The target is an ABC transporter related protein, possibly shown here as a single domain. Proteins of this family use ATP to power transport across membranes.

Target sequence: MKKLVIENVSKYYDKKAILSKINLFVSQNECLGIMGESGSGKSTLAKLIVGLEPFDEGNIIFNKISYKNINKKQLSLIHRKIQLVFQNAFGAVNPKYTVEEVLTEPLKIHYKKEISYEEMKKRAKNFLKKVGLDPEFMSQKSIQLSGGQLQRVCIARALILEPEIIIFDESVSGLDPIIQEQILELLGSLKETMNLTYIFVSHDFEACYCLCDKIAIFENGEIADIIENLDSPIIVKNERIKRILGKAVDFIETIQ

The binding site spans helices, strands and the loops between them. It offers acidic residues, such as the target's Glu185, Asp204 and Glu206, beside greasier ones, such as its Phe205, Tyr209 and Leu245.

The binder is a nanobody, a single antibody domain that grips mainly through three loops, CDR1 to CDR3. Its residues are numbered sequentially along the chain, not by an antibody scheme.

Starting binder: QVQLQESGGGLVQAGGSLRLSCAASGIDTNDYISAWYRQTPGKQRERIAIIKSSGGTFYVDSVKGRFTISRDDAKNTMYLQMNSLIPEDTAVYYCNLILIEDGIITPFWGRGTQVTVSS

This is the structural model for those sequences.
């Protein structure tokens, strides 16, 4: 069953096409990988899906809700049911906030009139456990955590609204390789136990291979190819995939 | 051409251990991903363990803590150490190698080796 459908979506910034006629879908409990070079439009697509920015052409459909002519109630639902986890965990949280404050913030924004603060704390503790952190972390400040611990907190923050889709925007990039492996295994387990649907944006094919069911390759704001059946023999005959994956491997160390 | 040959399968009692080997020939790089898959009759092939070119590993929940994937780059051989085996682990086990060269990703498969765990 298709959970999210992207139909002929285009987006422009300053008259420059950032996304051109994107066609993709992700099914319930599937992980769709999105790969490409920096600047290929991957993060822009993530922002369109979560409803943070409007698209210019086409349509996005989530659970039969069309993003065309979307009303405030439907947009609020999308903001709760589709969550985004960013690459830079330290940049995504107030460093003076405790873990409790980070985890309860989404509940205050969306449910402050419906549940008590004590219930928010109970949920925060439960989701902290789901990401493999001791509930005693509730009182620690964000700045006191390792990068891997803070990323687990950011994942728990996304989970606490009980979303249907989570988008990971380079969320494991920059982590120590061992921590990266632990996070990927956590994400795989959460997807299964909580029946989640993932969109995993990364420049790292090996990370996508570990977690994703299919991979869309982006080039210059377009889908160059879709690699399907990663759990089955992969037929690699497409020269476009060859060129894009070569560029994705090499481009990170370009200029600095 | 790259060819993969699994070995080490067989019959083992529940609680026992086996070590599977996958010898790769025709390869001249360490820049590849290796994985072990298994398949029971009437079911789709399941990827259960991955070892990345960096040496990092990934396991599915059903084998985590019991199975260990490893590789010996000098011998171009990949291993799966299977401990605390249960009858549900009975399957044909396949070695998979994903060769990464110049941005090209090329999968290779072994013929498979039978593992049977008796109760």
């Amino acid at each position: 069953m298709k959970k999210l459908v992207i139909e002929n979506v285009s987006k422009y910034y300053d008259k420059k096409a950032i996304l051109s006629k994107i066609n993709l879908f992700v099914s319930q409990n599937e992980c769709l990988g999105i790969m490409g070079e920096s600047g290929s439009g991957k993060s822009t697509l993530a922002k369109l899906i979560v409803g943070l920015e409007p698209f210019d052409e086409g349509n996005i459909i989530f659970n039969k809700i069309s993003y065309k002519n979307i009303n405030k109630k439907q947009l609020s639902l999308i903001h709760r049911k589709i969550q985004l986890v960013f690459q830079n965990a330290f940049g995504a949280v107030n460093p003076k906030y405790t873990v409790e404050e980070v985890l309860t913030e989404p509940l205050k924004i969306h449910y402050k009139k419906e549940i008590s603060y004590e219930e928010m704390k109970k949920r925060a503790k439960n989701f902290l456990k789901k990401v493999g952190l001791d509930p005693e972390f509730m009182s620690q400040k964000s700045i006191q955590l390792s990068g891997g611990q803070l990323q687990r907190v950011c994942i728990a923050r996304a989970l606490i609204l009980e979303p249907e889709i989570i988008i990971f925007d380079e969320s494991v990039s920059g982590l120590d390789p061992i921590i990266q492996e632990q996070i990927l295994e956590l994400l795989g387990s959460l997807k299964e136990t909580m029946n989640l649907t993932y969109i995993f944006v990364s420049h790292d094919f090996e990370a996508c291979y570990c977690l994703c069911d299919k991979i869309a390759i982006f080039e210059n704001g377009e889908i160059a190819d879709i690699i399907e059946n990663l759990d089955s023999p992969i037929i690699v005959k497409n020269e476009r995939i060859k060129r894009i994956l070569g560029k994705a491997v090499d481009f990170i160390e370009t200029i600095q | 051409q790259v060819q993969l040959q699994e070995s080490g399968g067989g019959l083992v009692q529940a609680g026992g251990s086996l070590r599977l080997s996958c010898a790769a020939s025709g390869i001249d790089t360490n820049d590849y991903i290796s994985a072990w898959y298994r398949q029971t009759p009437g079911k789709q092939r399941e990827r259960i363990a991955i070892i990345k070119s960096s040496g990092g590993t990934f396991y599915v929940d059903s084998v985590k803590g019991r199975f260990t994937i490893s590789r010996d780059d000098a011998k171009n051989t990949m291993y799966l150490q299977m401990n605390s085996l249960i009858p549900e682990d009975t399957a044909v086990y396949y070695c998979n190698l994903i060769l990464i060269e110049d941005g090209i990703i090329t999968p290779f498969w072994g013929r498979g080796t039978q593992v049977t765990v008796s109760s």

All structures here are modelled, and every verdict on binding is computed from how a structure prediction model rated the interface; nothing was measured. Each candidate carried one or more swaps into the running best, the strongest predicted design so far.

### Candidate 1: isoleucine 100 to leucine

The binder bearing isoleucine 100 to leucine was predicted to engage the target about as tightly as the running best did, so the starting design stayed in place. Position 100 is in CDR3. Binder Ile100 had no lasting contact with the target, whereas Leu100 rested against the target's Glu206. The two side chains are equally greasy and equal in size, which may be why so little changed.

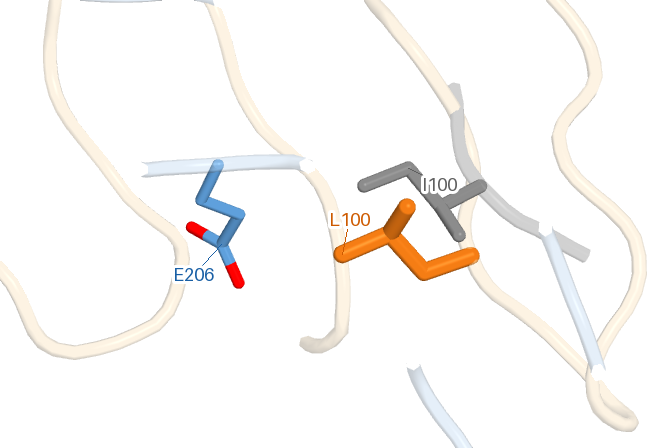
Close-up of isoleucine 100 to leucine, with the old side chain in gray, the new one in orange and the target's Glu206 in blue. Only one of the repeated predictions is pictured each time, with dashes for its possible hydrogen bonds; a bond that most other predictions lack is treated as absent in the text.

### Candidate 2: aspartate 31 to asparagine

Basically, aspartate 31 to asparagine pushed predicted binding upward, and the swap was carried forward. In CDR1, binder Asp31 had sat in the neighborhood of the target's Glu206, negative charge near negative charge. Asn31 made no steady contact of its own. The likely benefit was therefore the removal of a repulsion, since asparagine is similar in size but uncharged.

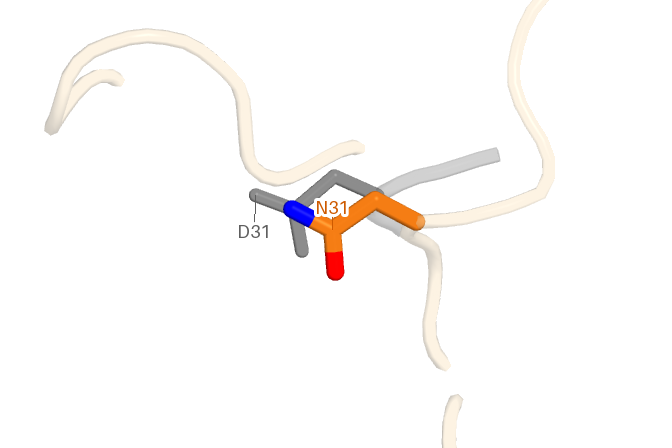
Close-up of aspartate 31 to asparagine, where no target residue is close enough to be drawn.

### Candidate 3: lysine 52 to arginine, isoleucine 100 to leucine, isoleucine 104 to threonine

Swapped into the running best, the changes lysine 52 to arginine, isoleucine 100 to leucine and isoleucine 104 to threonine left predicted binding about where it was. None was kept.

In CDR2, binder Lys52 had hydrogen-bonded to the target's Gln180 and lain against its Glu206 and Cys210. Arg52 kept those contacts and added salt bridges with the target's Asp204 and Glu206. In CDR3, Leu100 settled more firmly than Ile100 against the target's Phe205 and Glu206, while Thr104 only grazed the target's Ile234 and Ile235. Binder Trp109 also gained a hydrogen bond to the target's Asp231. The contacts looked richer, yet they don't explain why the prediction failed to move.

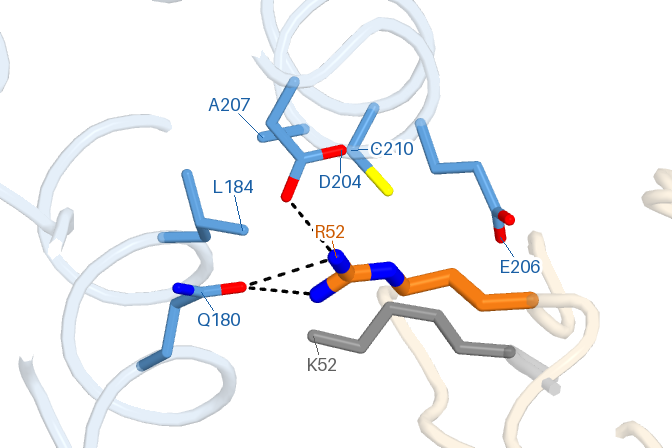
Close-up of lysine 52 to arginine, with the target's Gln180, Leu184, Asp204, Glu206, Ala207 and Cys210.

### Candidate 4: serine 54 to aspartate, isoleucine 98 to valine, isoleucine 100 to leucine

The thing to know about serine 54 to aspartate, isoleucine 98 to valine and isoleucine 100 to leucine is that, together, they were predicted to strengthen the interaction with the target. All three were carried forward.

In CDR2, binder Ser54 had no steady partner, and Asp54 made only fleeting contact with the target's Pro177. In CDR3, Val98 stayed against the target's Tyr209, as Ile98 had, and Leu100 nestled against the target's Phe205 and Glu206. Binder Trp109 gained a hydrogen bond to the backbone of the target's Leu230. These modest shifts don't show which swap mattered, though leucine 100 alone had been roughly neutral in the starting design.

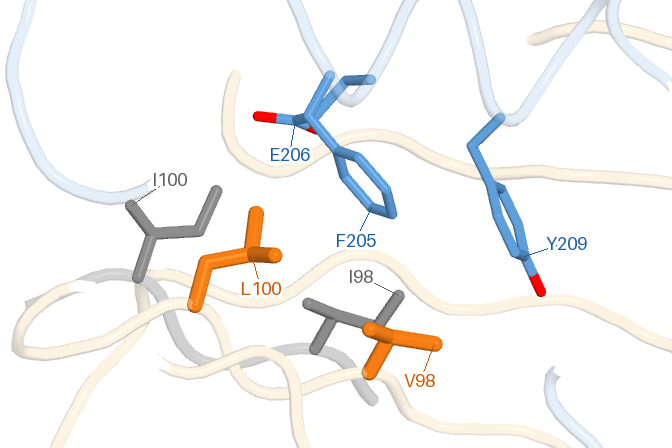
Close-up of isoleucine 98 to valine and isoleucine 100 to leucine, with the target's Phe205, Glu206 and Tyr209.

### Candidate 5: lysine 52 to arginine, isoleucine 104 to threonine, proline 107 to serine

Taken together, lysine 52 to arginine, isoleucine 104 to threonine and proline 107 to serine appeared, by prediction, to favor binding. All three joined the running best.

Binder Arg52 kept lysine's contacts and added a salt bridge with the target's Asp204. Thr104 moved from a glancing contact with the target's Ile234 to lie against its Lys237. Pro107 had rested on the target's Leu230, Ser232 and Pro233; Ser107 instead lay against the target's Ile234 and hydrogen-bonded to that residue's backbone through both its own backbone and its side chain. Elsewhere, binder Arg47 formed a salt bridge with the target's Asp231, while Trp109 lost its bond to Leu230.

Arginine 52 and threonine 104 had brought no gain in candidate 3, so serine 107 may have contributed, its polar side chain offering a bond that proline's could not. No variant isolated it, however.

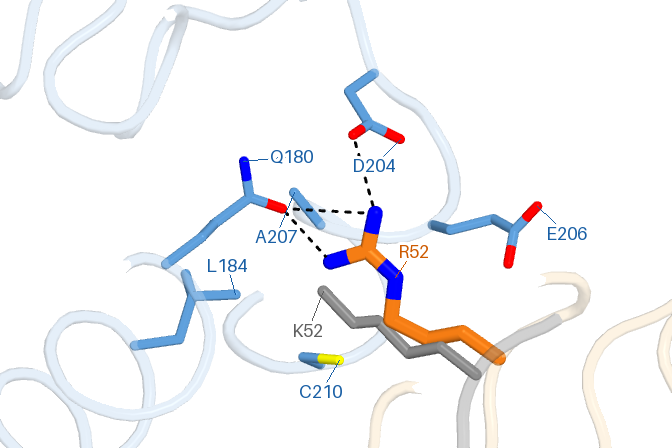
Close-up of lysine 52 to arginine, with the target's Gln180, Leu184, Asp204, Glu206, Ala207 and Cys210.

### Candidate 6: isoleucine 33 to phenylalanine, isoleucine 50 to leucine, leucine 100 to glutamine

Binding after isoleucine 33 to phenylalanine, isoleucine 50 to leucine and leucine 100 to glutamine was predicted to be far weaker, and the running best stood.

Binder Phe33, in CDR1, kept isoleucine's contacts with the target's Glu206 and Tyr209 and added Phe205. Leu50, in CDR2, still lay against the target's Tyr209 and Cys210. Gln100 gained a hydrogen bond to the target's Glu206 but gave up leucine's greasy contact with Phe205, and binder Arg47 lost its salt bridge with the target's Asp231. Those losses may have contributed, but the three swaps cannot be separated.

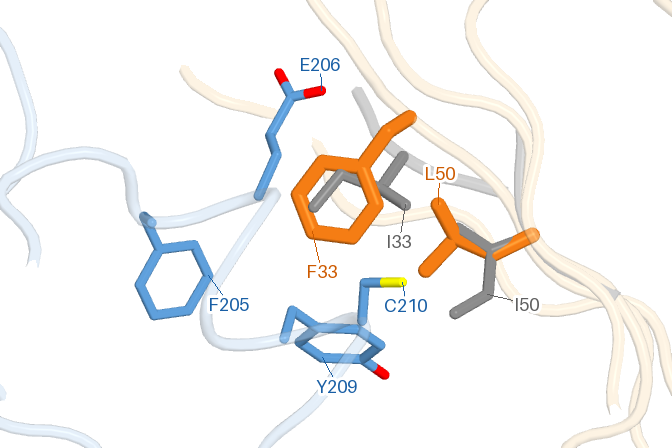
Close-up of isoleucine 33 to phenylalanine and isoleucine 50 to leucine, with the target's Phe205, Glu206, Tyr209 and Cys210.

### Candidate 7: tyrosine 59 to alanine

The binder bearing tyrosine 59 to alanine was predicted to engage the target about as tightly as the running best did, and tyrosine was retained. At this CDR2 position, the contact was a hydrogen bond from the binder's backbone to the target's Glu185, and Ala59 preserved it. The tyrosine side chain apparently added little.

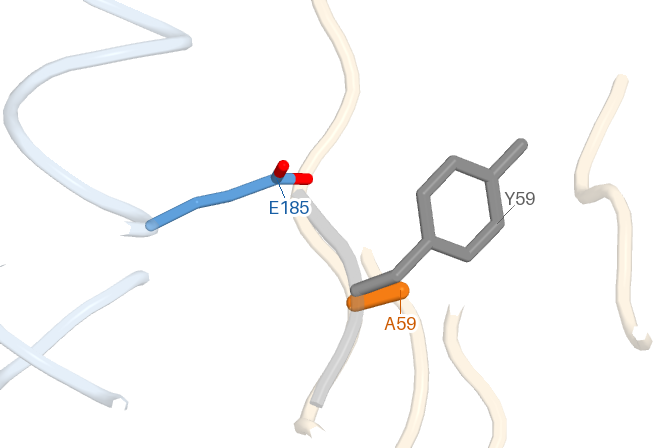
Close-up of tyrosine 59 to alanine, with the target's Glu185.

### Candidate 8: arginine 52 to methionine, leucine 100 to phenylalanine, serine 107 to leucine

Basically, arginine 52 to methionine, leucine 100 to phenylalanine and serine 107 to leucine pushed predicted binding sharply downward. None was kept.

The model did not settle on a reliable placement, so the new contacts cannot be read. What stood to be lost was binder Arg52's salt bridge with the target's Asp204, Leu100's contact with Phe205 and Glu206, and Ser107's bonds to Ile234. Uncharged methionine cannot replace that salt bridge, a plausible part of the loss.

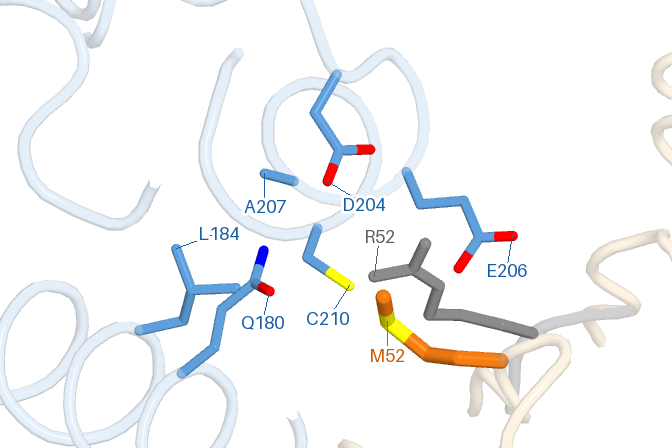
Close-up of arginine 52 to methionine, with the target's Gln180, Leu184, Asp204, Glu206, Ala207 and Cys210.

### Candidate 9: isoleucine 33 to asparagine, phenylalanine 58 to isoleucine, asparagine 96 to valine

Swapped into the running best, the changes isoleucine 33 to asparagine, phenylalanine 58 to isoleucine and asparagine 96 to valine were predicted to impair binding severely. The running best was unchanged.

Again no trustworthy pose emerged. Before the swaps, binder Ile33 lay against the target's Glu206 and Tyr209, Phe58 in CDR2 covered its Leu184, Glu185 and Cys210, and Asn96 in CDR3 hydrogen-bonded to its Tyr209. Valine's side chain cannot make that last bond, which may be one factor among the three.

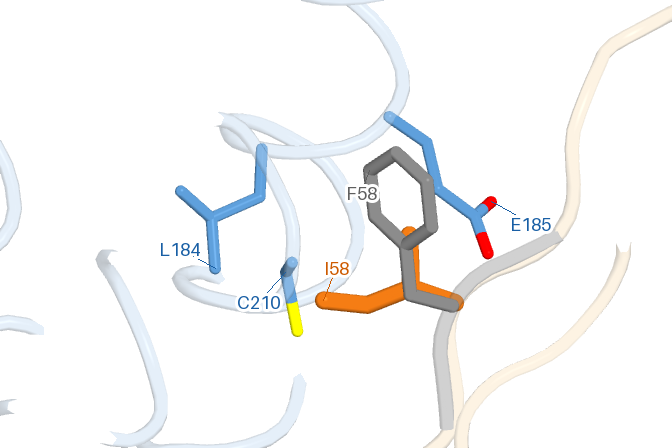
Close-up of phenylalanine 58 to isoleucine, laid onto the running best's pose, with the target's Leu184, Glu185 and Cys210.

### Candidate 10: arginine 52 to histidine, phenylalanine 58 to leucine, serine 107 to leucine

The thing to know about arginine 52 to histidine, phenylalanine 58 to leucine and serine 107 to leucine is that, together, they were predicted to weaken the interaction with the target greatly. All were dropped.

With no dependable pose, only the old contacts are informative: binder Arg52 with the target's Asp204, Phe58 with its Leu184, Glu185 and Cys210, and Ser107 with its Ile234. Leucine's side chain cannot hydrogen-bond as serine's did, a possible contributor.

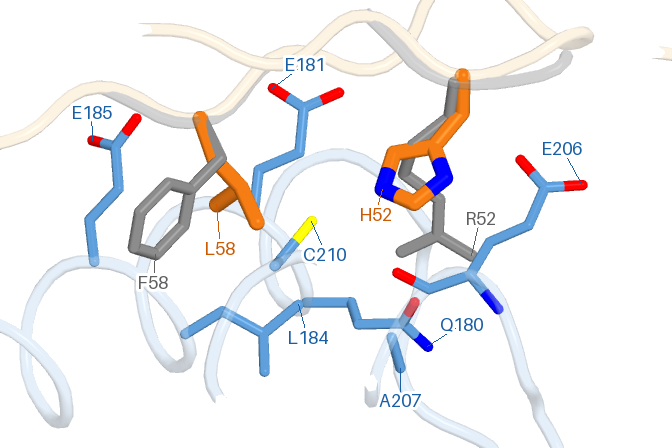
Close-up of arginine 52 to histidine and phenylalanine 58 to leucine, laid onto the running best's pose, with the target's Gln180, Glu181, Leu184, Glu185, Glu206, Ala207 and Cys210.

### Candidate 11: phenylalanine 58 to leucine

Taken on its own, phenylalanine 58 to leucine appeared, by prediction, to disfavor binding strongly, and phenylalanine stayed. Binder Leu58 still touched the target's Leu184, Glu185 and Cys210, and reached Glu181 too. Elsewhere, binder Arg47 lost its salt bridge with the target's Asp231, and Ile105 its contact with Ile234. Leucine lacks phenylalanine's flat aromatic ring, which may matter here, though the local contacts alone don't account for so large a drop.

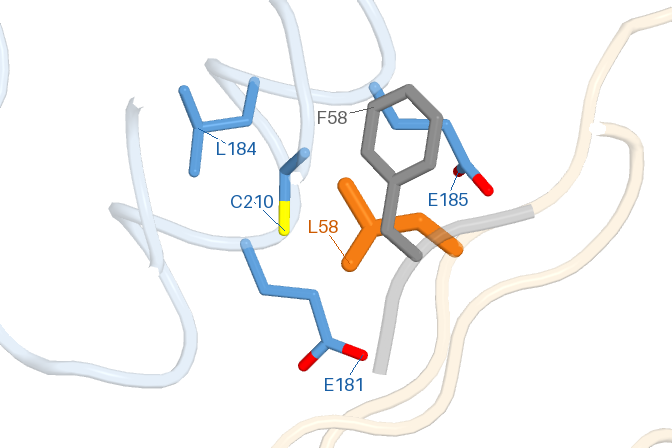
Close-up of phenylalanine 58 to leucine, with the target's Glu181, Leu184, Glu185 and Cys210.

### Candidate 12: serine 107 to glycine

Binding after serine 107 to glycine was predicted to be far weaker, so serine remained. Binder Ser107's hydrogen bonds to the target's Ile234 vanished, and Gly107 held no steady contact. Binder Arg47 also lost its salt bridge with the target's Asp231, and Thr104 its contact with Lys237. Glycine has no side chain to bond with and is more flexible, which probably loosened this stretch.

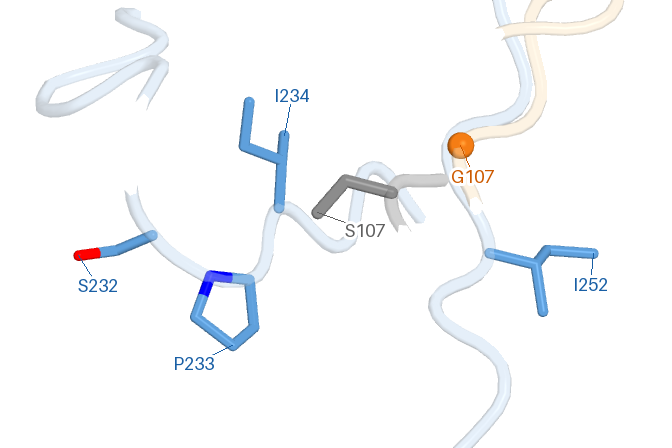
Close-up of serine 107 to glycine, with the target's Ser232, Pro233, Ile234 and Ile252.

### Candidate 13: tyrosine 59 to phenylalanine

The binder bearing tyrosine 59 to phenylalanine was predicted to engage the target about as tightly as the running best did, and tyrosine was kept. The binder's backbone hydrogen bond to the target's Glu185 persisted. As with alanine, the side chain seemed to matter little.

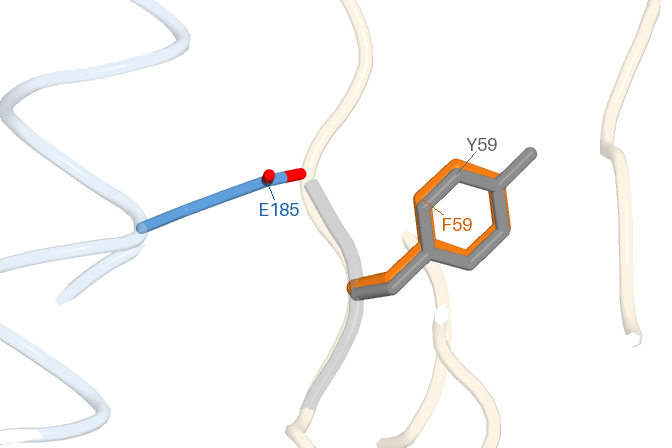
Close-up of tyrosine 59 to phenylalanine, with the target's Glu185.

### Candidate 14: isoleucine 33 to serine, serine 53 to asparagine, valine 98 to aspartate

Basically, isoleucine 33 to serine, serine 53 to asparagine and valine 98 to aspartate pushed predicted binding far downward, and none was kept.

No reliable pose was found. Binder Ile33 had lain against the target's Glu206 and Tyr209, Ser53 in CDR2 had hydrogen-bonded to its Glu206, and Val98 had rested on its Phe205 and Tyr209. Aspartate puts a charge where valine met two aromatic rings, a likely but unisolated problem.

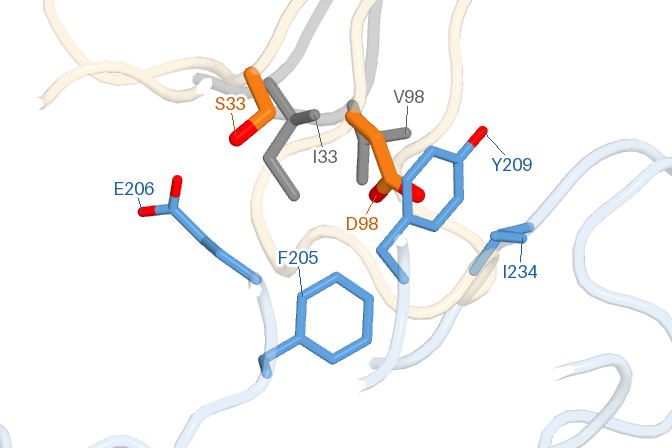
Close-up of isoleucine 33 to serine and valine 98 to aspartate, laid onto the running best's pose, with the target's Phe205, Glu206, Tyr209 and Ile234.

### The overall best

Candidate 5 remained the overall best, predicted to bind far more strongly than the starting design. It carried Asn31, Arg52, Asp54, Val98, Leu100, Thr104 and Ser107.

Final binder: QVQLQESGGGLVQAGGSLRLSCAASGIDTNNYISAWYRQTPGKQRERIAIIRSDGGTFYVDSVKGRFTISRDDAKNTMYLQMNSLIPEDTAVYYCNLVLLEDGTITSFWGRGTQVTVSS

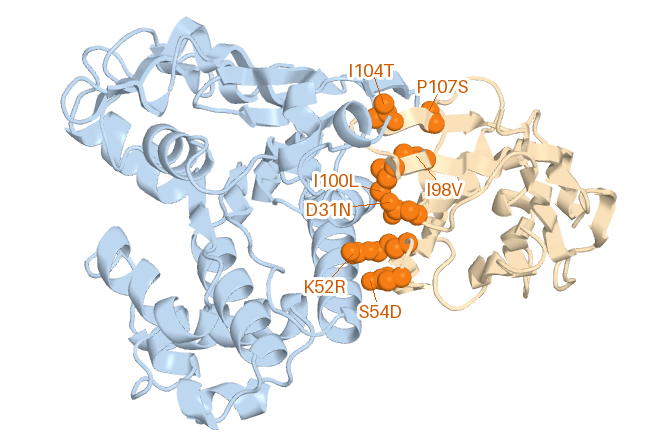
The whole final complex, with the target in pale blue, the binder in pale orange and the side chains that differ from the start as orange spheres.

### What this target wants from a binder

The predictions favor an aromatic side chain at binder position 58, against the target's Leu184, Glu185 and Cys210: leucine alone was costly, and isoleucine appeared only in a losing set. They also favor serine at 107, bonded to the target's Ile234. Glycine alone was costly there, and leucine sat in two losing sets; proline served in earlier designs.

Positive charge suits the acidic parts of the site. Binder Arg52 met the target's Asp204, Arg47 its Asp231 and Lys64 its Glu185. Arginine 52 was never tested alone, and methionine and histidine there fell only within losing sets. Near the target's Glu206, an uncharged residue at 31 was preferred to aspartate.

Greasy side chains suit positions 33, 50, 98 and 100, facing the target's Phe205, Tyr209 and Cys210. Polar or charged replacements at 33, 98 and 100 are best avoided, though that evidence comes from combined swaps, and larger or reshaped greasy ones were not safe in combination either. Asn96 and Ser53 are worth keeping for their hydrogen bonds to the target's Tyr209 and Glu206, with the same doubt. Position 59 looks free to vary, at least among tyrosine, phenylalanine and alanine, because its contact comes from the backbone.